# Nanobody design against CutA1

The binder covers a patch of helices, strand faces and loops on CutA1, a divalent ion tolerance protein from Methanococcus voltae. It is a 118-residue nanobody, numbered sequentially rather than by an antibody scheme. All structures and effects described here come from computer prediction, not measurement.

Target sequence: MILIYSTFPSLNSAKSISELLLEKKLIFCANFWEHNSLYLGKTSDTLDYNEKILKNMDDGNSQIITSYEVGVVYKTSSKNWNELCNLFSEIHPYSTPILLKINVEELNSEFKEHLSNYGFK

Starting nanobody: QVQLVEYGGGSVQAGGYLRLSCVASGSIFRTNNMGWYRQAPGKERELVASITRYDYTEYADSVKGRFTISRDNAKNTVYLQMNSLKPEDTAVYYCAALAKTPYDLPYWGQGTQVTVSS

Predicted structure:
């Protein structure tokens, strides 16, 4: 079993893509939530309409930016990783999305059996 | 310099149609997904439709079934076909080259006015 973390610019895109992946049986589950993020930017960068400068850094070249995002965690089998990466390159709203593969070392035996009944391990 | 130029805005009666187009620089068109946003007076800018470089599309619920986004790679152009227009569709429509990552900048066109009269 693996978890895949990504972020989306909107709730609608996160929902729509998760539904497609479930229809293709490439994931067992998608959990997603709206949140704000803080990240480093450069003072020379132009911000998007949903981004704000929170703080200018002491080096004079950097700033902390806050923005709205939708986080998503997918539960799936390790064998689906390459296919999911290829599909995301085509359908993800970002042309270069963040995709983090997180290996699950162990899970409780009852849930492991439940996943195997749906063809995930 | 990156430029996005919108065409096709104007005034139309309710139930009518308009087709917007946006011409983008070739490098941006090949590397960025594209979208249309709109902003009505006193409202926030909202996504209307987006299309990936592989033709995967998304629509706002308010326009599903009425609007269609498409792209022509040979012309570096993205289109928005707007059918069954309503007065509520009145807004400035902006072409956008969407950000490549969560941390990159989008590019915006100047906007084109669409007015739907009853």
């Amino acid at each position: 079993m693996i978890l895949i973390y990504s972020t989306f610019p909107s709730l609608n895109s996160a929902k729509s893509i998760s539904e497609l992946l479930l229809e293709k049986k490439l994931i067992f589950c998608a959990n997603f939530w709206e949140h704000n993020s803080l990240y480093l930017g450069k003072t020379s960068d132009t911000l998007d309409y949903n981004e704000k400068i929170l703080k200018n850094m002491d080096d004079g070249n950097s700033q902390i930016i806050t923005s709205y995002e939708v986080g998503v965690v997918y539960k799936t089998s390790s064998k689906n990783w390459n296919e999911l990466c290829n599909l995301f390159s085509e359908i993800h709203p970002y042309s270069t999305p963040i995709l983090l593969k997180i290996n699950v070392e162990e899970l409780n035996s009852e849930f492991k059996e439940h996943l195997s009944n749906y063809g995930f391990k | 310099q990156v430029q996005l130029v919108e065409y096709g805005g104007g005034s139309v009666q309710a139930g009518g149609y308009l087709r917007l187009s946006c011409v983008a620089s070739g490098s941006i068109f090949r590397t960025n997904n594209m979208g249309w946003y709109r902003q009505a007076p006193g409202k926030e800018r909202e996504l209307v439709a987006s299309i990936t470089r592989y033709d995967y599309t998304e629509y706002a619920d308010s326009v599903k079934g009425r609007f269609t986004i498409s792209r022509d790679n040979a012309k570096n152009t993205v289109y928005l076909q707007m059918n069954s227009l309503k007065p509520e569709d009145t807004a400035v429509y902006y072409c956008a080259a969407l950000a490549k990552t969560p941390y990159d900048l989008p590019y915006w066109g100047q906007g084109t006015q669409v007015t739907v009269s009853s």

Every swap is in the binder. Each design is built from and compared with the parent sequence, the best one up to that point.

## 1. E58H + K100L

This variant's engagement with the target likely fades sharply. In the parent, CDR2 Glu58 hydrogen-bonds to target Ser16, while the backbone of CDR3 Lys100 pairs with target Ser95 and Thr96. The variant cannot be placed reliably, so neither swap can be singled out.

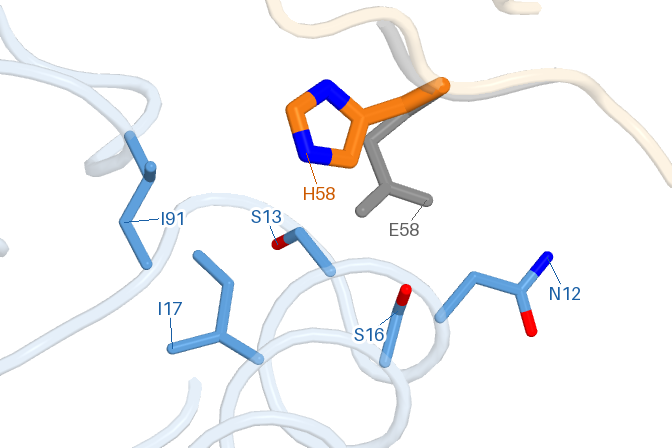
E58H overlaid on the parent's pose near target Ser13 and Ser16, with the old side chain gray, the new one orange and target residues blue. The close-ups each come from a single predicted structure, whose polar contacts are dashed; the text counts only contacts that most of the models share.

## 2. Y56T + L105F

Y56T + L105F is likely a major setback. CDR2 Tyr56 rests against target Ile17 and Ile91, and CDR3 Leu105 against target Asp45, Thr46 and Leu47. Shrinking one and enlarging the other may spoil the fit, though the variant's placement is too uncertain to tell.

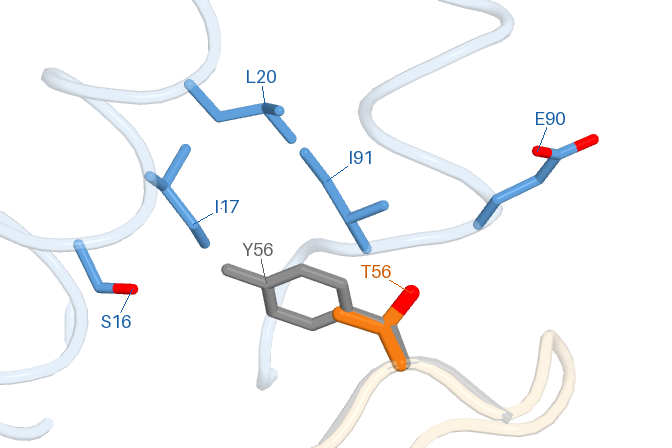
Y56T overlaid on the parent's pose near target Ile17 and Ile91.

## 3. T52L + P102F + L105I

Binding-wise, this variant is predicted to be badly impaired, and it finds no dependable position. Leucine cannot reproduce the hydrogen bond from CDR2 Thr52 to the backbone of target Glu90. The other swaps reshape CDR3 where Pro102 meets target Tyr94 and Ile98, and where Leu105 meets the target's Asp45–Leu47 stretch.

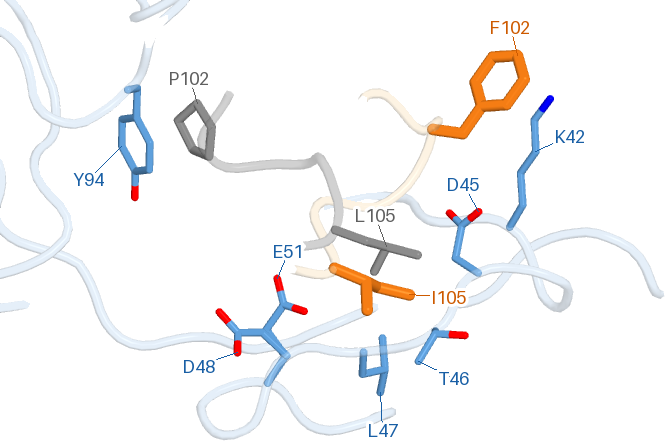
P102F + L105I overlaid on the parent's pose near target Thr46, Leu47 and Tyr94.

## 4. E58N + D104S + P106K

For these swaps, the predicted binding verdict is favorable. Binder Asn58 keeps the hydrogen bond to target Ser16 and also touches Ser13. In CDR3, Ser104 makes a backbone hydrogen bond to target Thr46, where aspartate had no lasting contact. Lys106 only grazes Thr46, whereas proline lay against target Asp48.

The pose shifts: binder Asn33 gains contacts along target Pro93–Ser95, while binder Thr31 and Lys100 lose their backbone bonds. Shedding negative charge may suit this acidic surface. This design becomes the parent.

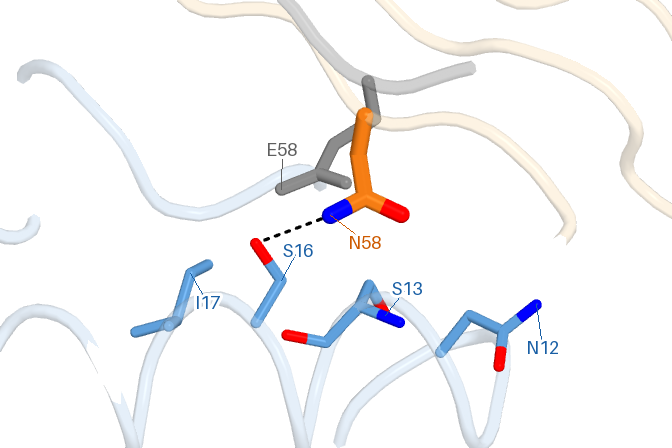
E58N beside target Ser13 and Ser16.

## 5. T52K + Y103L

Introduced into this binder, T52K + Y103L is a large predicted setback for binding. Binder Thr52 fits against target Glu90 and Ile91, where a long lysine may be too big. Binder Tyr103 has no persistent target contact in this parent. With the variant's pose unresolved, the cause stays open.

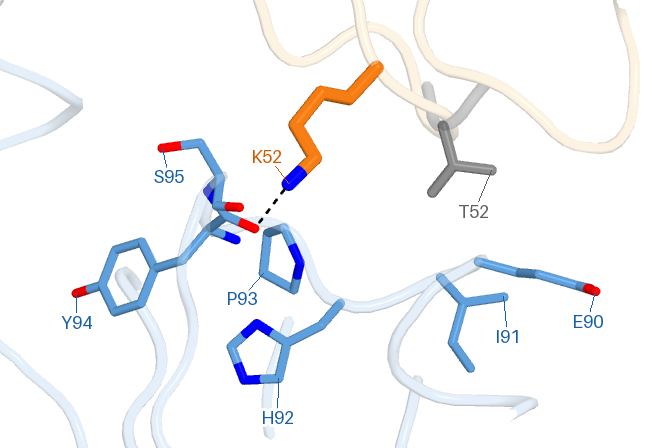
T52K near target Glu90 and Ile91.

## 6. A97R + Y103Q

With these swaps in place, the binder is predicted to fall far short of the parent sequence and has no clear pose. Neither CDR3 residue holds the target steadily in the parent, so contacts do not explain this. A disturbed loop shape is one possibility.

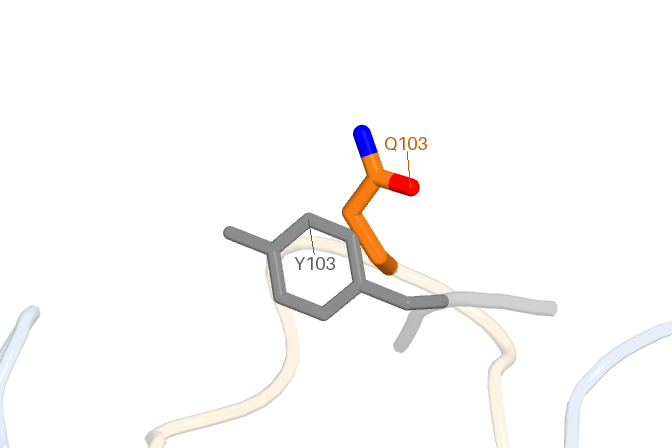
Y103Q, with no target residue close enough to draw.

## 7. A99D + K100A

This variant's engagement likely intensifies. Binder Ala99 only brushed target Asp48, but Asp99 hydrogen-bonds to the backbone of target Thr96. Binder Ala100 gives up lysine's salt bridge to target Glu69, keeps touching Tyr94 and adds Ile98.

Binder Thr101 now hydrogen-bonds to that Glu69, while binder Pro102 and Asn33 reach target Tyr39 and Tyr94, respectively. A smaller residue at 100 may let CDR3 settle closer. Both swaps are carried forward.

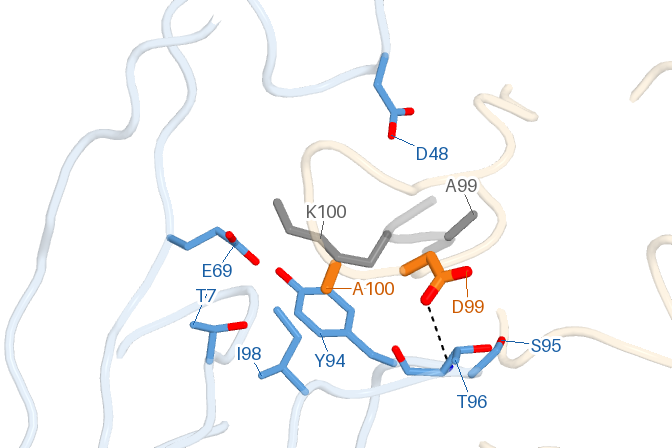
A99D + K100A near target Glu69, Tyr94, Thr96 and Ile98.

## 8. Y56F + P102L

Y56F + P102L is likely a severe setback. Binder Tyr56, against target Ile91, loses only its hydroxyl. Binder Pro102, against target Tyr39, loses the ring that restrains the backbone. Either could matter, as no trustworthy pose emerges.

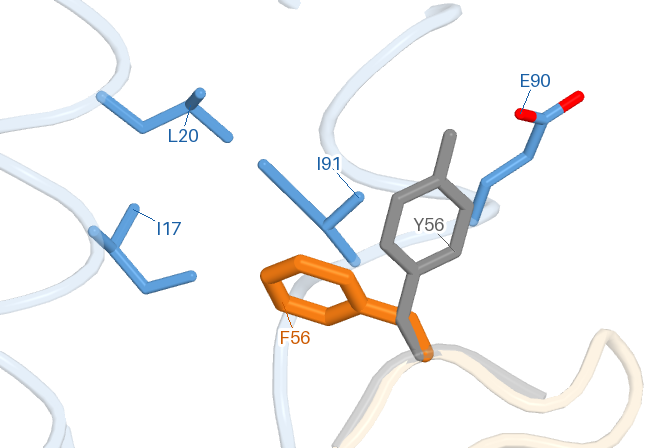
Y56F overlaid on the parent's pose near target Leu20 and Ile91.

## 9. N32G + Y59K + K106R

Binding is predicted to be heavily impaired. In the parent, CDR1 Asn32 hydrogen-bonds to target Ser95, CDR2 Tyr59 skims target Asn12, and Lys106 lies against target Asp48 and forms a salt bridge with Glu51. Arginine keeps that charge and glycine adds flexibility, but an uncertain pose leaves their effects unknown.

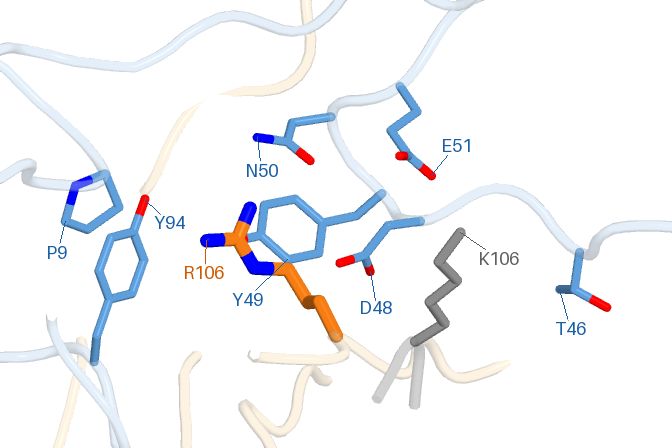
K106R overlaid on the parent's pose near target Asp48 and Glu51.

## 10. D99V + T101Q + K106D

The computed binding verdict is unfavorable. Binder Asp106 loses the salt bridge to target Glu51 and brings a like charge close to Asp48, which probably repels it. Binder Gln101 keeps the hydrogen bond to target Ser67 but drops the one to Glu69. Binder Val99 pairs its backbone with target Ser95 and Thr96, yet binder Asn33 and Ala100 lose some packing.

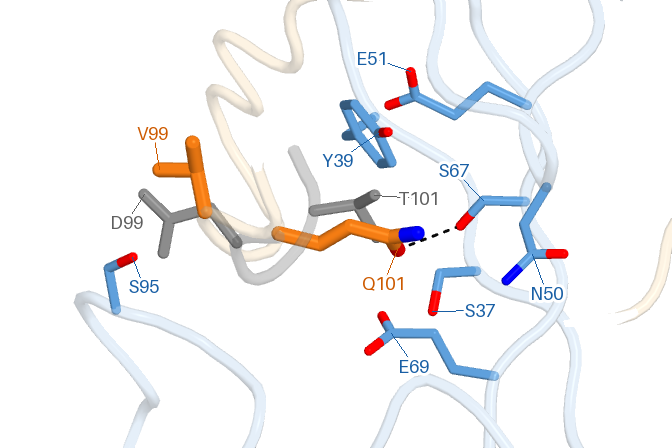
D99V + T101Q near target Ser67, Glu69 and Ser95.

## 11. Y54K + D99G + A100M

This combination is a predicted setback for binding. CDR2 Lys54 touches target Glu90 as tyrosine did, without forming a salt bridge. Binder Gly99 trades the bond to target Thr96 for backbone pairing with Ser95. Binder Met100 leaves target Tyr94 and Ile98 for Thr96, perhaps for lack of room. The salt bridge from binder Lys106 also disappears.

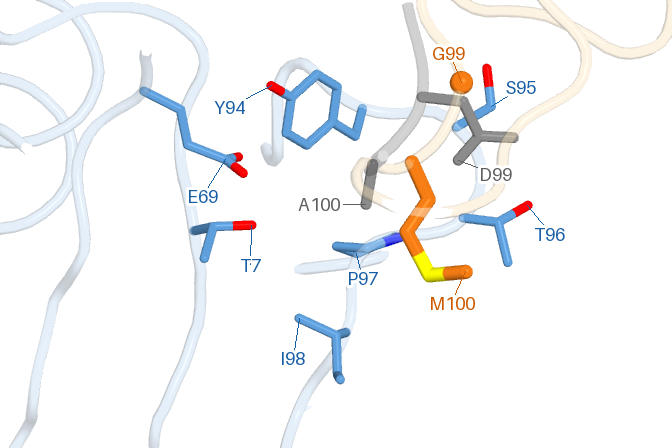
D99G + A100M near target Tyr94, Ser95, Thr96 and Ile98.

## 12. Y54H + Y56D

The binder is expected to underperform the parent sequence by a wide margin, with no well-defined placement. Its Tyr54 and Tyr56 cover target Glu90 and Ile91. Histidine offers a smaller ring, and aspartate seems a poor partner for a nonpolar isoleucine beside a glutamate.

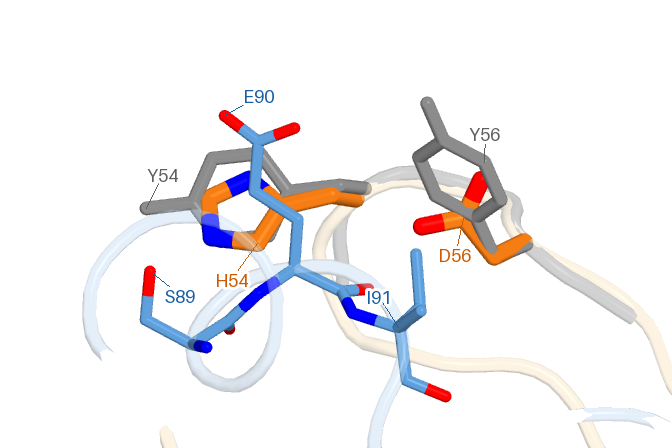
Y54H + Y56D overlaid on the parent's pose near target Glu90 and Ile91.

## 13. A100V + T101N

Engagement with the target likely fades. Binder Val100 keeps target Tyr94 but loses Ile98. Binder Asn101 gives up threonine's hydrogen bonds to target Ser67 and Glu69 and merely grazes Thr96. Binder Asp99 gains a hydrogen bond to Thr96, which apparently does not compensate.

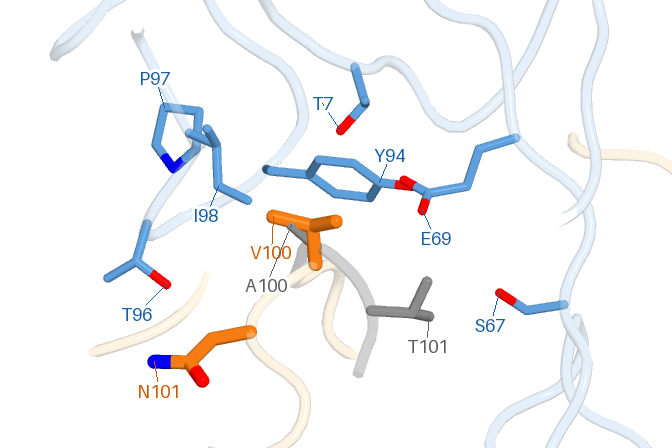
A100V + T101N near target Ser67, Glu69, Tyr94 and Ile98.

## 14. Y54M + T101N

Y54M + T101N is likely a setback. Binder Met54 preserves the contact with target Glu90, but Asn101 has no lasting partner. Binder Asp99 and Ala100 also lose hold of target Thr96 and Ile98, suggesting that Thr101 helps position its neighbors.

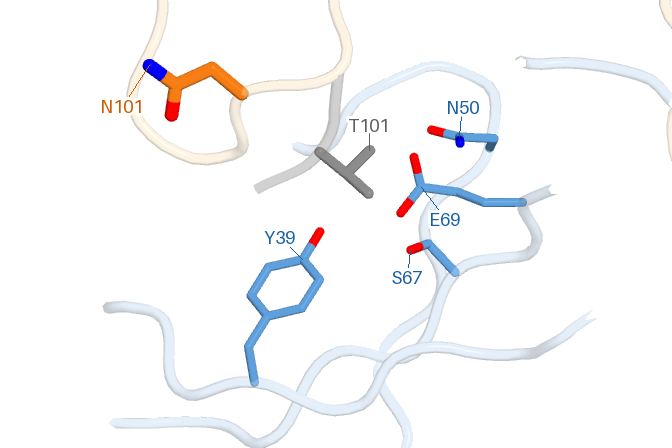
T101N near target Ser67 and Glu69.

## 15. A100S + T101I

Binding-wise, this variant is modelled as impaired. Binder Ser100 keeps target Tyr94, exchanges Ile98 for Pro97 and hydrogen-bonds to the Thr96 backbone. Binder Ile101 leans against target Tyr39 but has no hydroxyl for Ser67 or Glu69, which may outweigh serine's new bond.

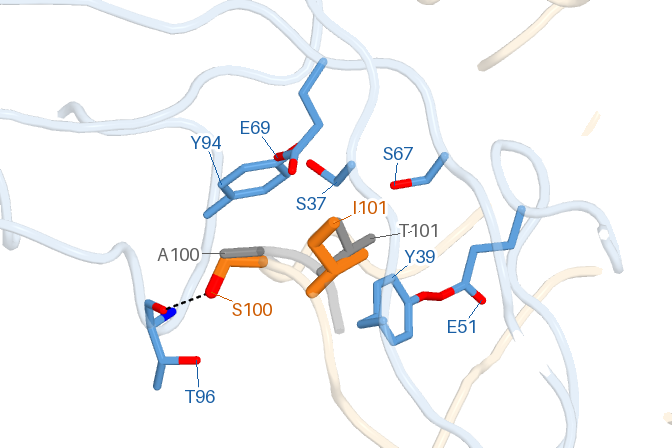
A100S + T101I near target Tyr39, Glu69, Tyr94 and Thr96.

## 16. N32W + Y103F

The predicted binding verdict is favorable. Binder Trp32 only brushes target Ser95, to which asparagine hydrogen-bonded, and Phe103, like the tyrosine before it, makes no steady target contact. The contacts do not explain the gain, though the aromatic rings might support the binder's own loops. This design becomes the parent.

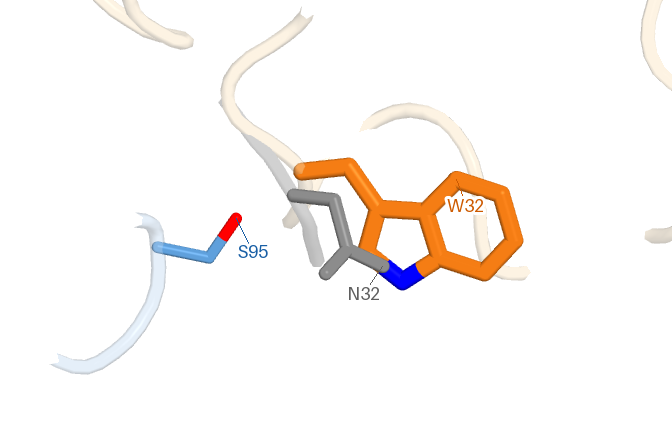
N32W beside target Ser95.

## 17. Y54H + A100W

Together, these swaps are a large predicted setback for binding. Histidine replaces the binder tyrosine that lies against target Glu90. Tryptophan may overfill the space that binder Ala100 occupies beside target Tyr94 and Ile98, but there is no reliable pose to confirm this.

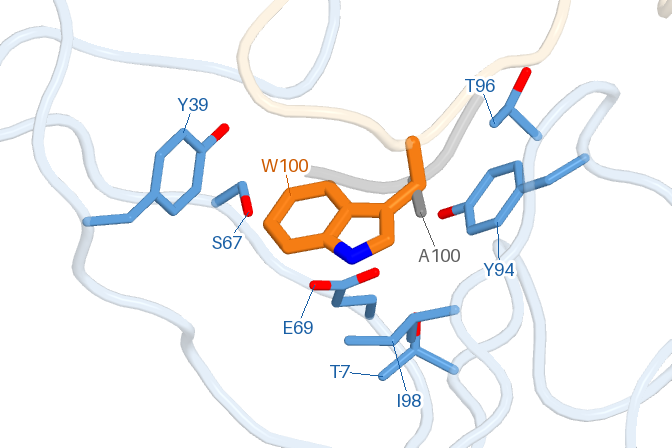
A100W near target Tyr94, Thr96 and Ile98.

## 18. Y54K + D99P + S104D

This binder is expected to trail the parent sequence badly, and its placement is uncertain. Lysine replaces binder Tyr54 against target Glu90, and proline lacks the hydrogen-bonding groups with which binder Asp99 could hold target Thr96. Binder Ser104 hydrogen-bonds to target Asp48, which an aspartate would probably repel.

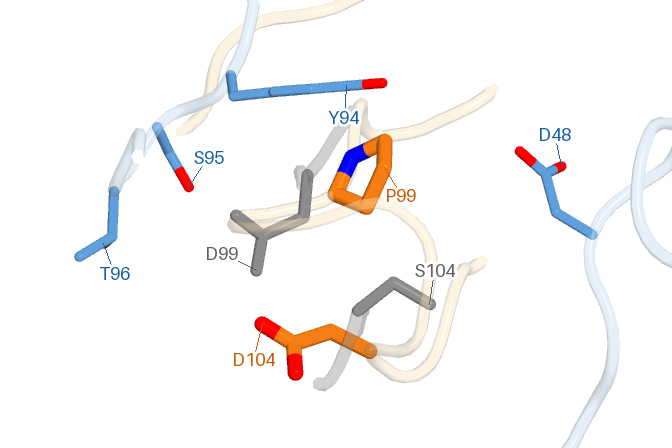
D99P + S104D near target Asp48 and Thr96.

## What this target wants

The best overall is design 16, carrying N32W + E58N + A99D + K100A + Y103F + D104S + P106K. It is predicted to bind far better than the start, with moderate confidence in the interface.

Final sequence: QVQLVEYGGGSVQAGGYLRLSCVASGSIFRTWNMGWYRQAPGKERELVASITRYDYTNYADSVKGRFTISRDNAKNTVYLQMNSLKPEDTAVYYCAALDATPFSLKYWGQGTQVTVSS

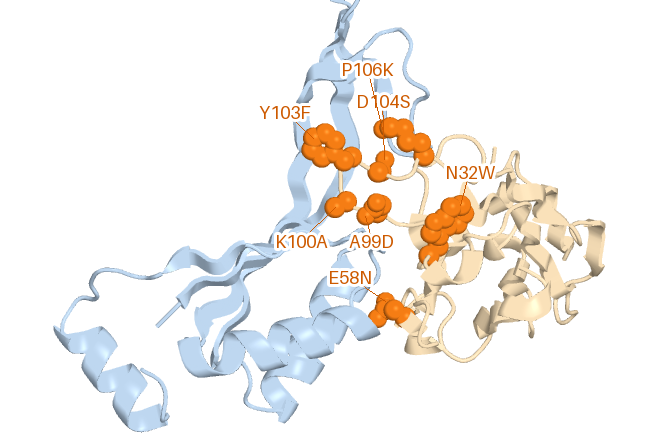
The final complex, with the target pale blue, the binder pale orange and side chains that differ from the start as orange spheres.

The predictions favor a binder that hydrogen-bonds along the target's His92–Thr96 loop through Asn33, Leu98 and Asp99. CDR3 does best with a small alanine at 100 against target Tyr94 and Ile98, a threonine hydroxyl at 101 for target Glu69, and proline at 102 against target Tyr39. Neutral Ser104 and positive Lys106 complement target Asp48 and Glu51.

In CDR2, the favored arrangement is compact Thr52 with tyrosines at 54 and 56 over target Glu90 and Ile91, plus Asn58 bonding to target Ser16. Framework Tyr37, Arg45 and Trp108 gather around target Tyr49, and binder Glu44 pairs with target Lys52. Aromatic residues at binder 32 and 103 accompany a gain for unclear reasons.

The predictions argue against acidic residues at binder 104 or 106, bulk at 52 or 100, and replacing Thr101, Pro102 or the tyrosines at 54 and 56. Every design combines swaps, so each preference at a single position remains an inference.